The nanobody covered a patch of its target, a GrpB family protein from the Parcubacteria group, where strands lay alongside helices and short loops. Valine, leucine and isoleucine side chains offered nonpolar surface there, interspersed with charged and polar groups. Every structure and effect described here was computed, not measured.

Target sequence: MVGLKRGMVKLVPHNPEWDELFQSERMKLLKVFGDLVVDIQHIGSTAIPTIPAKPIIDIAILVKLLKEVNNYVEKIGRLGYQKKQENRPERLFFTKGPEDNRIVYLHVGDDSTNYIKDMILFRDYLIQNPREAKRYADFKQELAEKFADNREPYTAAKEKFVQEAIDRAKASR

Starting nanobody: QVQLVESGGGLVQPGRSLRLSCAASGYPVSFFAMAWYRQAPGKQRELVASITIVGSTKYADSVKGRFTISRDNGKNTVYLQMNSLKPEDTAVYYCNVYFRLYWGQGTQVTVSS

Computed backbone of the complex, before any changes:
């Protein structure tokens, strides 16, 4: 099962079918982006088998040059993705699914920043560090219970934890 | 989880060739952007060559024209063909999924007369 209403904070147990959904989307995205692609990876909590997650698949695409992605927005749209307006030069962000059933978040970046690298590092760090993964899972569960109908404090606290974990991963390697 | 094992290093004379292999298991190597890196004594690890999930390649200036990265999906293996080797190519060579921080043991290449 995948999909969550926009603005909700609900965590569900890991579902092995999330990888299958990622692989299906990966093949479609490969066809659209073509030679612009460097890499496409499943990221975020749905890519970490040992923890619960919001049932929305996070996909990272590393491209050769981020500014060229704007030439693909129409083709990406034919796959059901909608580009979101942001003041963030490190990424382009797309969503798939209507507001009452978000199913994919697509993160697109290039080598000019560490955005994509850091999301991959965070995933890999938690996969290799079960105690940290459990800390993150317990932390998210507490936040979801506390802020069930108020996503902004949930997101802010989660982002701080994520950045601190990335900093630890970089320092230990 | 993809597991990677480097092999094919050795001691060779300048001007000779070697082919390094990066055997993958656990997941298809074609699902990842792959790269070869090297680290000479006292130096930082550097990117040598990379291949995207669609087969596009990129090379460090110091090896361009001499080294070729390739992928054999049937054998689940990535190769680095190293021609016209120079003493400056002496290093431990590592293959990895692009941008991953965790490394294997690598394979030693020594170019010396």
């Amino acid at each position: 099962m995948v999909g969550l209403k926009r603005g909700m904070v609900k965590l569900v147990p890991h579902n092995p079918e999330w990888d299958e959904l990622f692989q299906s989307e990966r093949m479609k995205l490969l066809k659209v982006f073509g030679d612009l692609v460097v890499d496409i990876q499943h990221i975020g909590s749905t890519a970490i088998p040992t923890i619960p997650a919001k049932p929305i698949i996070d996909i990272a695409i590393l491209v050769k040059l981020l500014k060229e992605v704007n030439n693909y927005v129409e083709k990406i749209g034919r796959l059901g993705y909608q580009k979101k307006q942001e003041n963030r030069p490190e990424r382009l962000f797309f969503t798939k699914g209507p507001e009452d059933n978000r199913i994919v978040y697509l993160h697109v970046g290039d080598d000019s920043t560490n955005y994509i690298k850091d999301m991959i590092l965070f995933r890999d760090y938690l996969i290799q560090n079960p105690r940290e993964a459990k800390r993150y899972a317990d932390f998210k569960q507490e936040l979801a219970e506390k802020f069930a109908d108020n996503r902004e404090p949930y997101t802010a606290a989660k982002e701080k934890f994520v950045q601190e974990a990335i900093d630890r991963a970089k320092a230990s390697r | 989880q993809v597991q990677l094992v480097e092999s094919g290093g050795g001691l060779v004379q300048p001007g000779r060739s070697l082919r390094l292999s990066c055997a993958a298991s656990g997941y298809p190597v074609s699902f990842f952007a792959m790269a070869w890196y090297r680290q000479a004594p006292g130096k930082q690890r550097e990117l040598v060559a990379s291949i995207t999930i669609v087969g596009s390649t990129k090379y460090a200036d110091s090896v361009k024209g001499r080294f070729t990265i390739s992928r054999d999906n049937g054998k689940n293996t990535v190769y680095l063909q190293m021609n016209s080797l120079k003493p400056e190519d002496t290093a431990v060579y590592y293959c990895n999924v692009y941008f991953r921080l965790y490394w294997g043991q690598g394979t030693q290449v020594t170019v010396s007369s």

Residues are numbered sequentially along each chain, not by an antibody scheme. At the start, all three of the nanobody's binding loops met the target. CDR1 reached the helix bearing Gln23 and Arg26, CDR2 lay along the stretch from Asp35 to Ile40, and CDR3 extended from Val38 and Leu62 to the helical surface around Lys117 and Leu121. In each round, a script made one or more substitutions in the best design so far, called the reference.

Methionine in place of Ile53, in CDR2, came out behind in the prediction. The isoleucine had nestled against the target's Leu30, Val37, Asp39 and Ile40, while its backbone hydrogen-bonded to that of Val38. The variant could not be positioned reliably. A compact, branched side chain may have fitted beside this strand better than a long, flexible one.

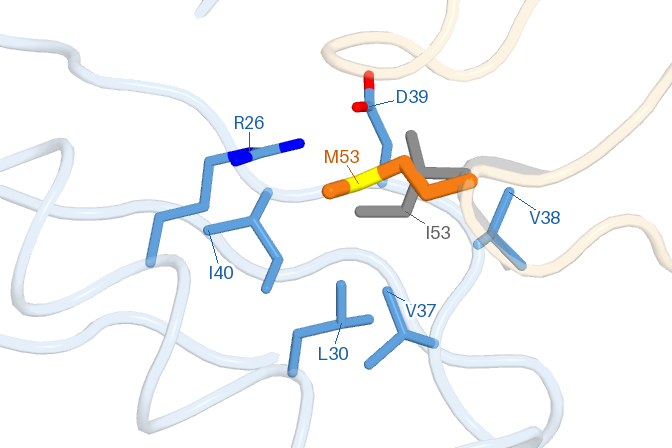
Methionine in place of Ile53 near target Leu30 and Val37 to Ile40, with the old side chain gray, the new one orange and the target's residues blue. The close-ups each come from a single predicted structure, whose polar contacts are dashed; the text follows the consensus of the predictions, so the two can differ.

Predicted affinity fell with glutamine in place of Phe99, in CDR3. The ring had rested on the target's Leu62 and Lys117, and no dependable arrangement emerged without it. Leucine and the carbon stem of lysine both offer nonpolar surface, which a polar amide probably matched less well.

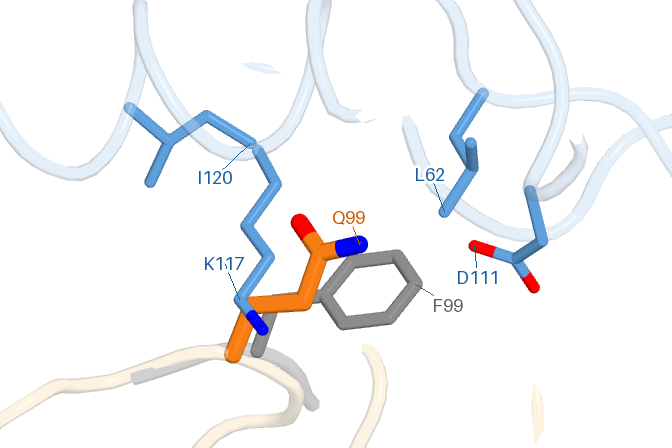
Glutamine in place of Phe99, with target Leu62, Asp111, Lys117 and Ile120.

Arginine in place of Phe99 was predicted to diminish binding. Its contacts were uncertain, but it would have brought a positive charge toward the target's Lys117, itself positive, and taken a hydrophobic partner away from Leu62.

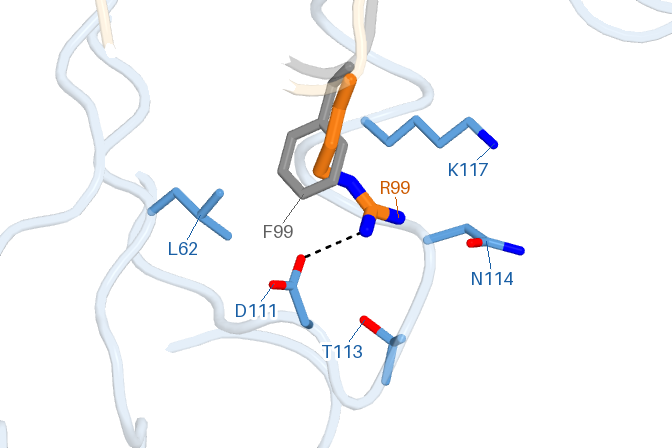
Arginine in place of Phe99, with target Leu62, Asp111, Asn114 and Lys117.

With serine in place of Val54, in CDR2, the design trailed the reference in the prediction. Valine had only grazed the target's Leu30, Gly34, Asp35 and Val37, and the variant had no clear placement. Such light contacts explained little, although a small nonpolar surface near Leu30 may have helped.

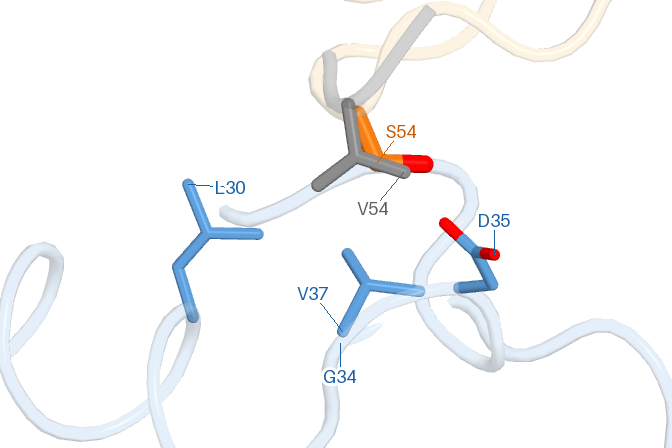
Serine in place of Val54, with target Leu30, Gly34, Asp35 and Val37.

Lysine in place of Phe99 lowered predicted affinity. The ring's packing against the target's Leu62 and Lys117 gave way to an unsettled model. Lysine has a sizeable hydrocarbon stem, but this apparently could not make up for its charged tip.

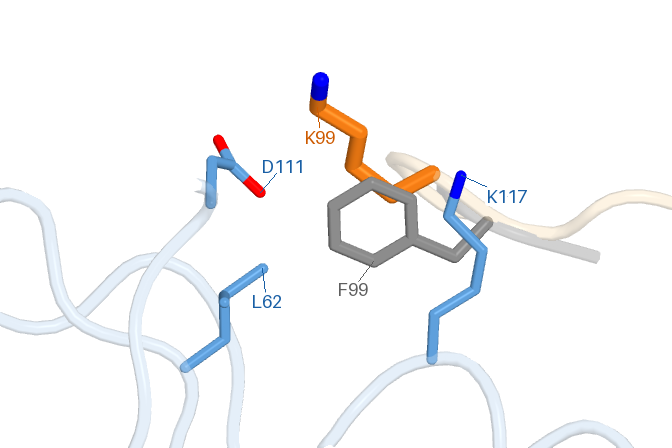
Lysine in place of Phe99, with target Leu62, Asp111 and Lys117.

Arginine in place of Ser56, in CDR2, was predicted to be damaging. Serine had hydrogen-bonded to Asp35 and Lys64, oppositely charged residues in the target's loops. Arginine could in principle pair with the aspartate, but no trustworthy geometry was found. Its bulk, or repulsion from the lysine, may have been the obstacle.

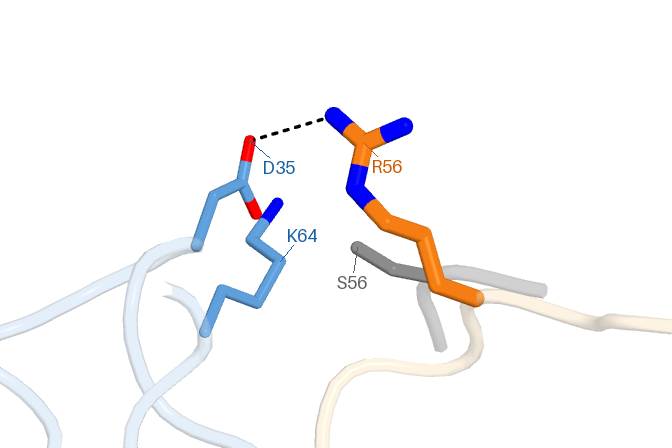
Arginine in place of Ser56, with target Asp35 and Lys64.

Histidine in place of Phe31, in CDR1, came out ahead in the prediction, and this design became the reference. Phenylalanine had leaned on the target's Gln23 and Arg26, whereas histidine kept only Arg26. Elsewhere, the binder's Tyr102 lost its packing against the target's Gln128. The contacts therefore did not explain the gain, though a smaller, more polar ring may have suited this polar stretch of helix.

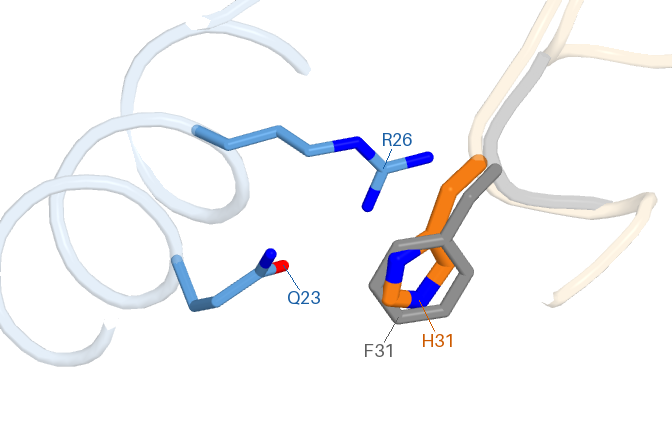
Histidine in place of Phe31, with target Gln23 and Arg26.

The next round combined valine in place of Ile53, methionine in place of Tyr98 and phenylalanine in place of Leu101, and predicted affinity fell sharply. In the reference, Ile53 had lain along the target's strand, while in CDR3 Tyr98 had met the target's Val38 and Leu62, and Leu101 its Leu121 and Arg173. The variant's contacts could not be established. All the replacements were hydrophobic, suggesting that shape mattered too, but none could be blamed individually.

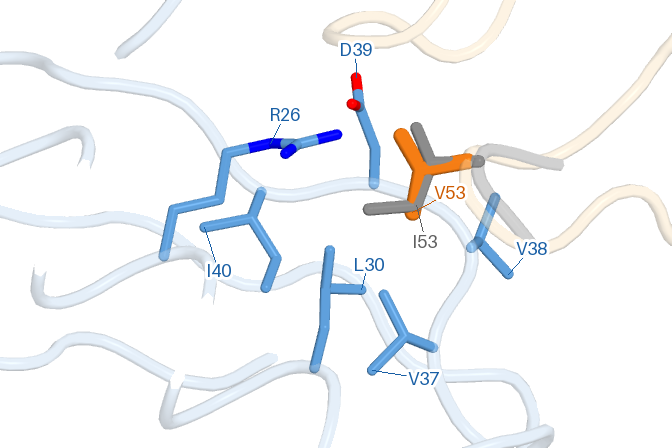
Valine in place of Ile53, with target Leu30 and Val37 to Ile40.

Together, threonine in place of Ser30, glutamine in place of Val54 and lysine in place of Arg100 were predicted to diminish binding. The old residues, one in each loop, had only brushed the target in this reference. Thr30 made a backbone hydrogen bond to the target's Arg26. Gln54 settled against the target's Leu30 and Gly34, hydrogen-bonding to the glycine's backbone, and Lys100, like the arginine, scarcely reached the target's Asp124. The binder's Tyr102 also regained its contact with target Gln128. These added contacts left the decline unexplained, a reminder that a busier interface need not fare better.

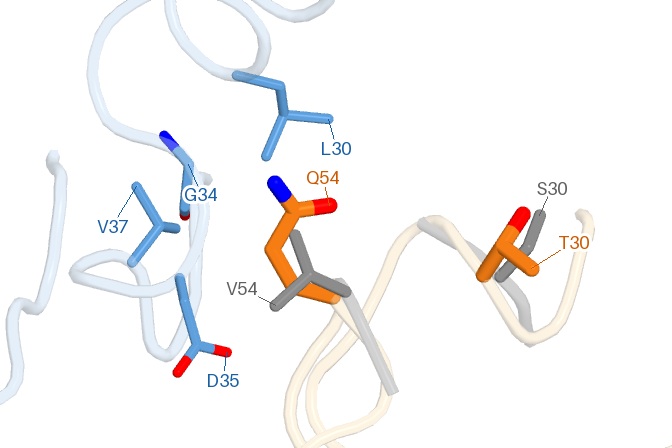
Glutamine in place of Val54 and threonine in place of Ser30, with target Leu30, Gly34, Asp35 and Val37.

Serine in place of Ala33, in CDR1, came out far behind in the prediction. Alanine had sat against the target's Val38 and Asp39, with a backbone hydrogen bond to the latter, and the variant found no convincing position. Serine adds only a hydroxyl, but at such close quarters that group may have lacked room or a partner to replace the water it shed.

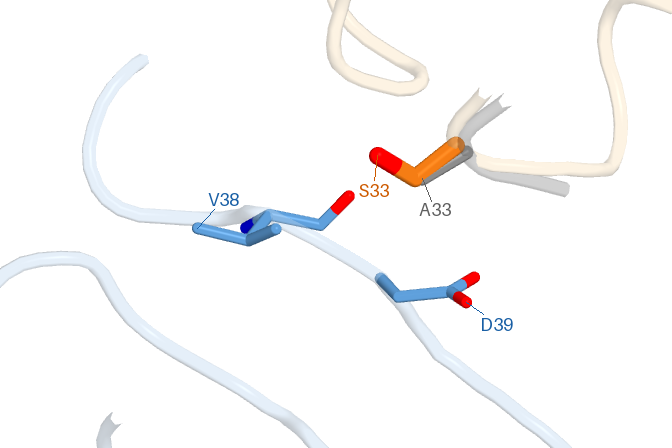
Serine in place of Ala33, with target Val38 and Asp39.

Aspartate in place of Phe99 was predicted to be severely damaging. The ring's neighbour on the target, Lys117, might seem to invite a salt bridge, yet no reliable complex emerged. A short, charged side chain probably could not cover the nonpolar surface of that lysine and Leu62.

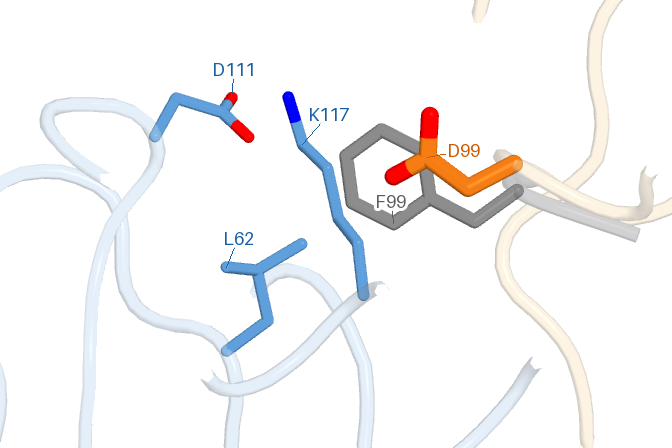
Aspartate in place of Phe99, with target Leu62, Asp111 and Lys117.

With glutamate in place of Phe99, predicted affinity dropped steeply. The longer acid likewise left the binder's position unresolved. An amide and both signs of charge had now lost to phenylalanine, suggesting that the target's Leu62 and Lys117 served mainly as a surface for hydrophobic packing.

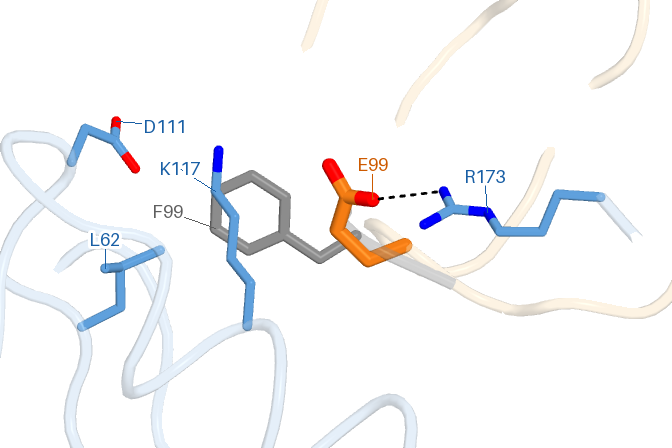
Glutamate in place of Phe99, with target Leu62, Asp111, Lys117 and Arg173.

Methionine in place of Val97, at the base of CDR3, was predicted to boost binding and joined His31 in the reference. Valine had skimmed the target's Gln41, while methionine had no consistent contact with the target. However, a hydrogen bond seen in the starting design, from the binder's Tyr27 to the target's Gln23, reappeared. The benefit may have been indirect, arising from how the loops were supported.

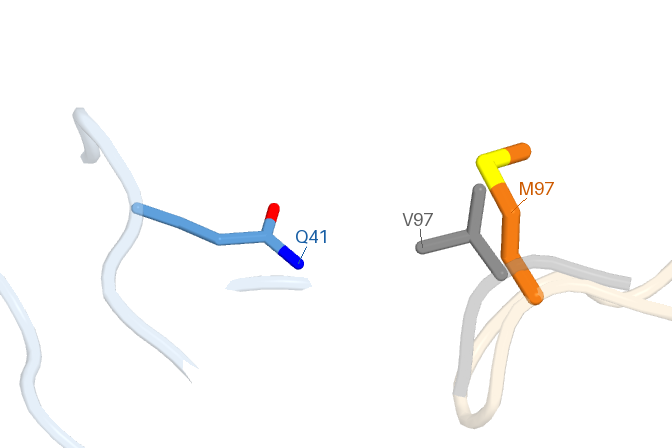
Methionine in place of Val97, with target Gln41.

Methionine in place of Phe32, in CDR1, left the design far behind in the prediction. Phenylalanine had made glancing contact with the target's Asp39 and Gln41, and methionine did so with Asp39 alone. This small difference did not account for so large a loss.

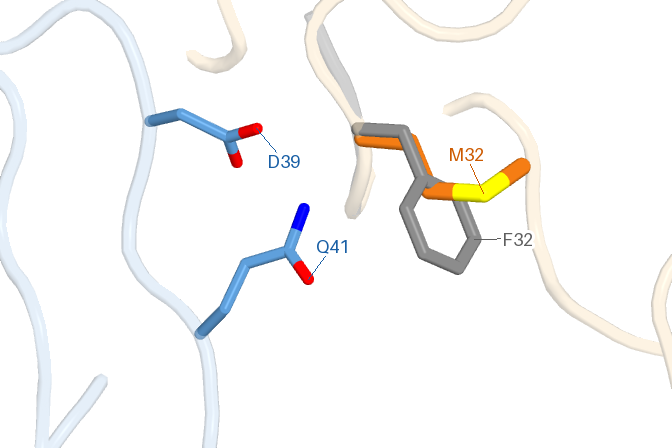
Methionine in place of Phe32, with target Asp39 and Gln41.

Predicted affinity declined with leucine in place of Tyr102, at the end of CDR3. Leucine pressed against the target's Gln128, which tyrosine had hardly reached in this reference. The closer contact offered no explanation for the result, and the tyrosine stayed.

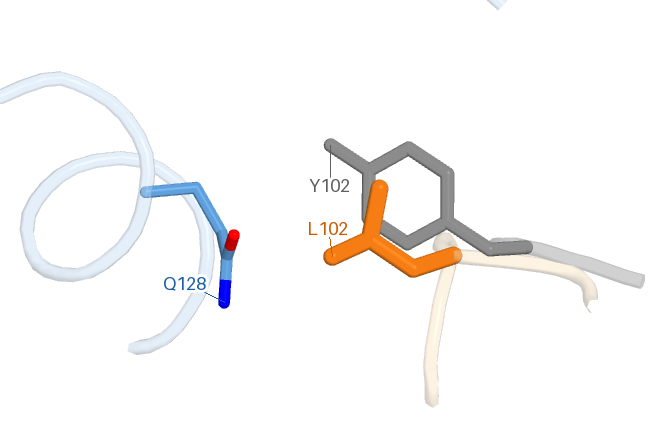
Leucine in place of Tyr102, with target Gln128.

A round combining methionine in place of Phe32, leucine in place of Phe99 and tryptophan in place of Leu101 was predicted to be advantageous, and all three entered the reference. Met32 remained at the fringe of the target's Asp39 and Gln41. Leu99 kept the partners that phenylalanine had by then, the target's Asp39, Leu62, Lys117 and Ile120. Where Leu101 had met the target's Leu121 and Arg173, Trp101 spread across Asn114, Lys117, Leu121 and Lys170. The binder's Tyr98 also gained packing against target Asp111, and its Tyr102 against target Leu121.

The broad indole ring plausibly suited this helical surface, while leucine preserved the nonpolar character of position 99, but neither substitution was tested alone. Met32 by itself had been predicted to be very damaging, so its cost was either outweighed or altered by its companions.

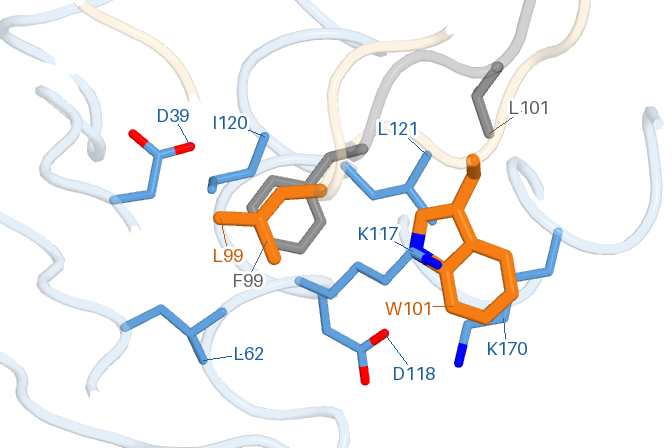
Leucine in place of Phe99 and tryptophan in place of Leu101, with target Asp39, Leu62, Lys117, Ile120, Leu121 and Lys170.

Phenylalanine in place of Tyr98 was predicted to diminish binding greatly. Tyrosine had lain against the target's Val38, Leu62 and Asp111 and hydrogen-bonded to that aspartate, whereas the variant could not be placed with any certainty. Because only the hydroxyl was removed, losing this bond was the likeliest cause.

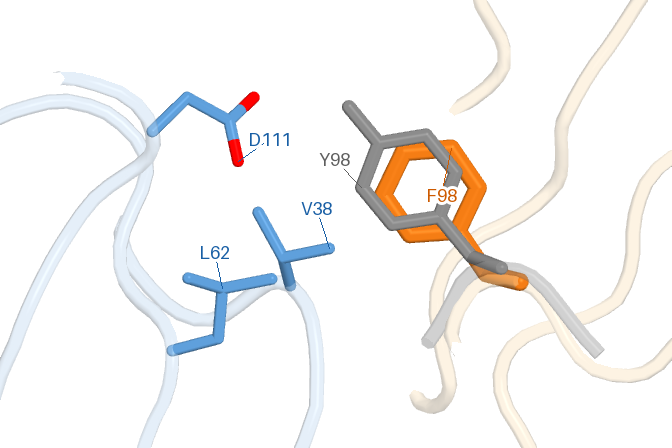
Phenylalanine in place of Tyr98, with target Val38, Leu62 and Asp111.

Tyrosine in place of Leu99 brought a large fall in predicted affinity. It retained the target's Lys117 but lost Asp39, Leu62 and Ile120. The binder's Trp101 also parted from target Lys117 and Lys170, and its Tyr102 from target Leu121, while its His31 gained a backbone hydrogen bond to target Gln41. Since phenylalanine had fitted here earlier, the added hydroxyl, or crowding beside the new tryptophan, may have displaced CDR3.

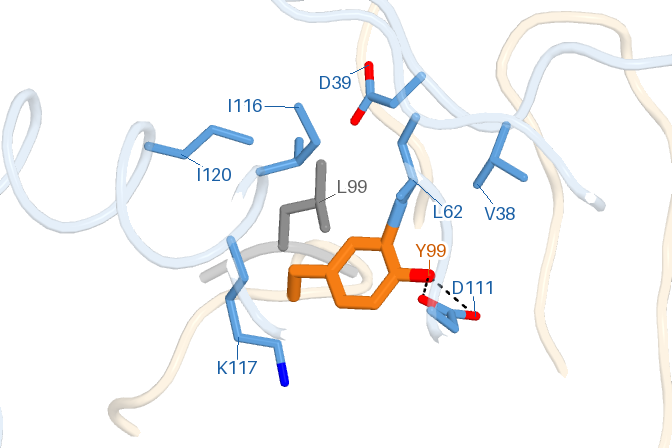
Tyrosine in place of Leu99, with target Asp39, Leu62, Lys117 and Ile120.

The best design overall carried histidine in place of Phe31, methionine in place of both Phe32 and Val97, leucine in place of Phe99 and tryptophan in place of Leu101. It came out far ahead of the starting nanobody in the prediction, with a confidently modelled interface.

Final nanobody: QVQLVESGGGLVQPGRSLRLSCAASGYPVSHMAMAWYRQAPGKQRELVASITIVGSTKYADSVKGRFTISRDNGKNTVYLQMNSLKPEDTAVYYCNMYLRWYWGQGTQVTVSS

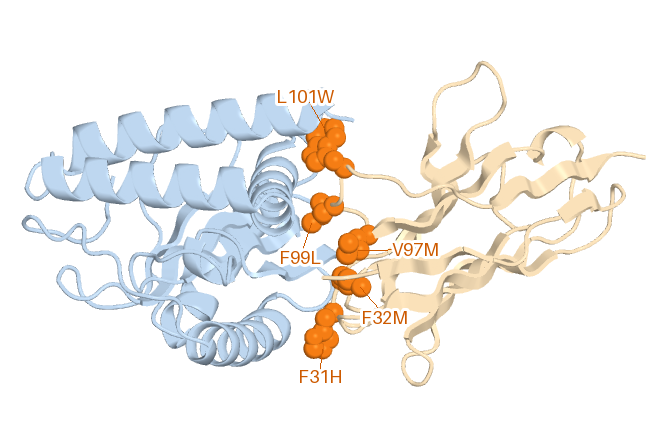
The whole final complex, with the target pale blue, the binder pale orange and the side chains that differ from the start as orange spheres.

Against this target, the predictions favored a close fit along the strand bearing Val38 and Asp39. The binder achieved it with a tiny nonpolar Ala33 and a branched Ile53, each combining packing with backbone hydrogen bonding. Nearby, its Thr52 and Val54 covered the target's Val38 and Leu30, respectively. At the polar edges, the preferred binder residues were a small Ser56 bonding to target Asp35 and Lys64, Tyr27 bonding to target Gln23, and His31 lying against target Arg26.

In CDR3, the predictions favored tyrosine at 98, with a ring for the target's Val38 and Leu62 and a hydroxyl for its Asp111, and a wholly nonpolar side chain at 99. Leucine there and a broad tryptophan at 101 were supported only as a set with Met32. Methionine was preferred at 97 despite lacking a steady contact, and tyrosine was preferred to leucine at 102. The predictions argued against charged or polar groups at binder position 99, adding a hydroxyl at 33 or removing it at 98, and placing methionine at 53, serine at 54 or arginine at 56.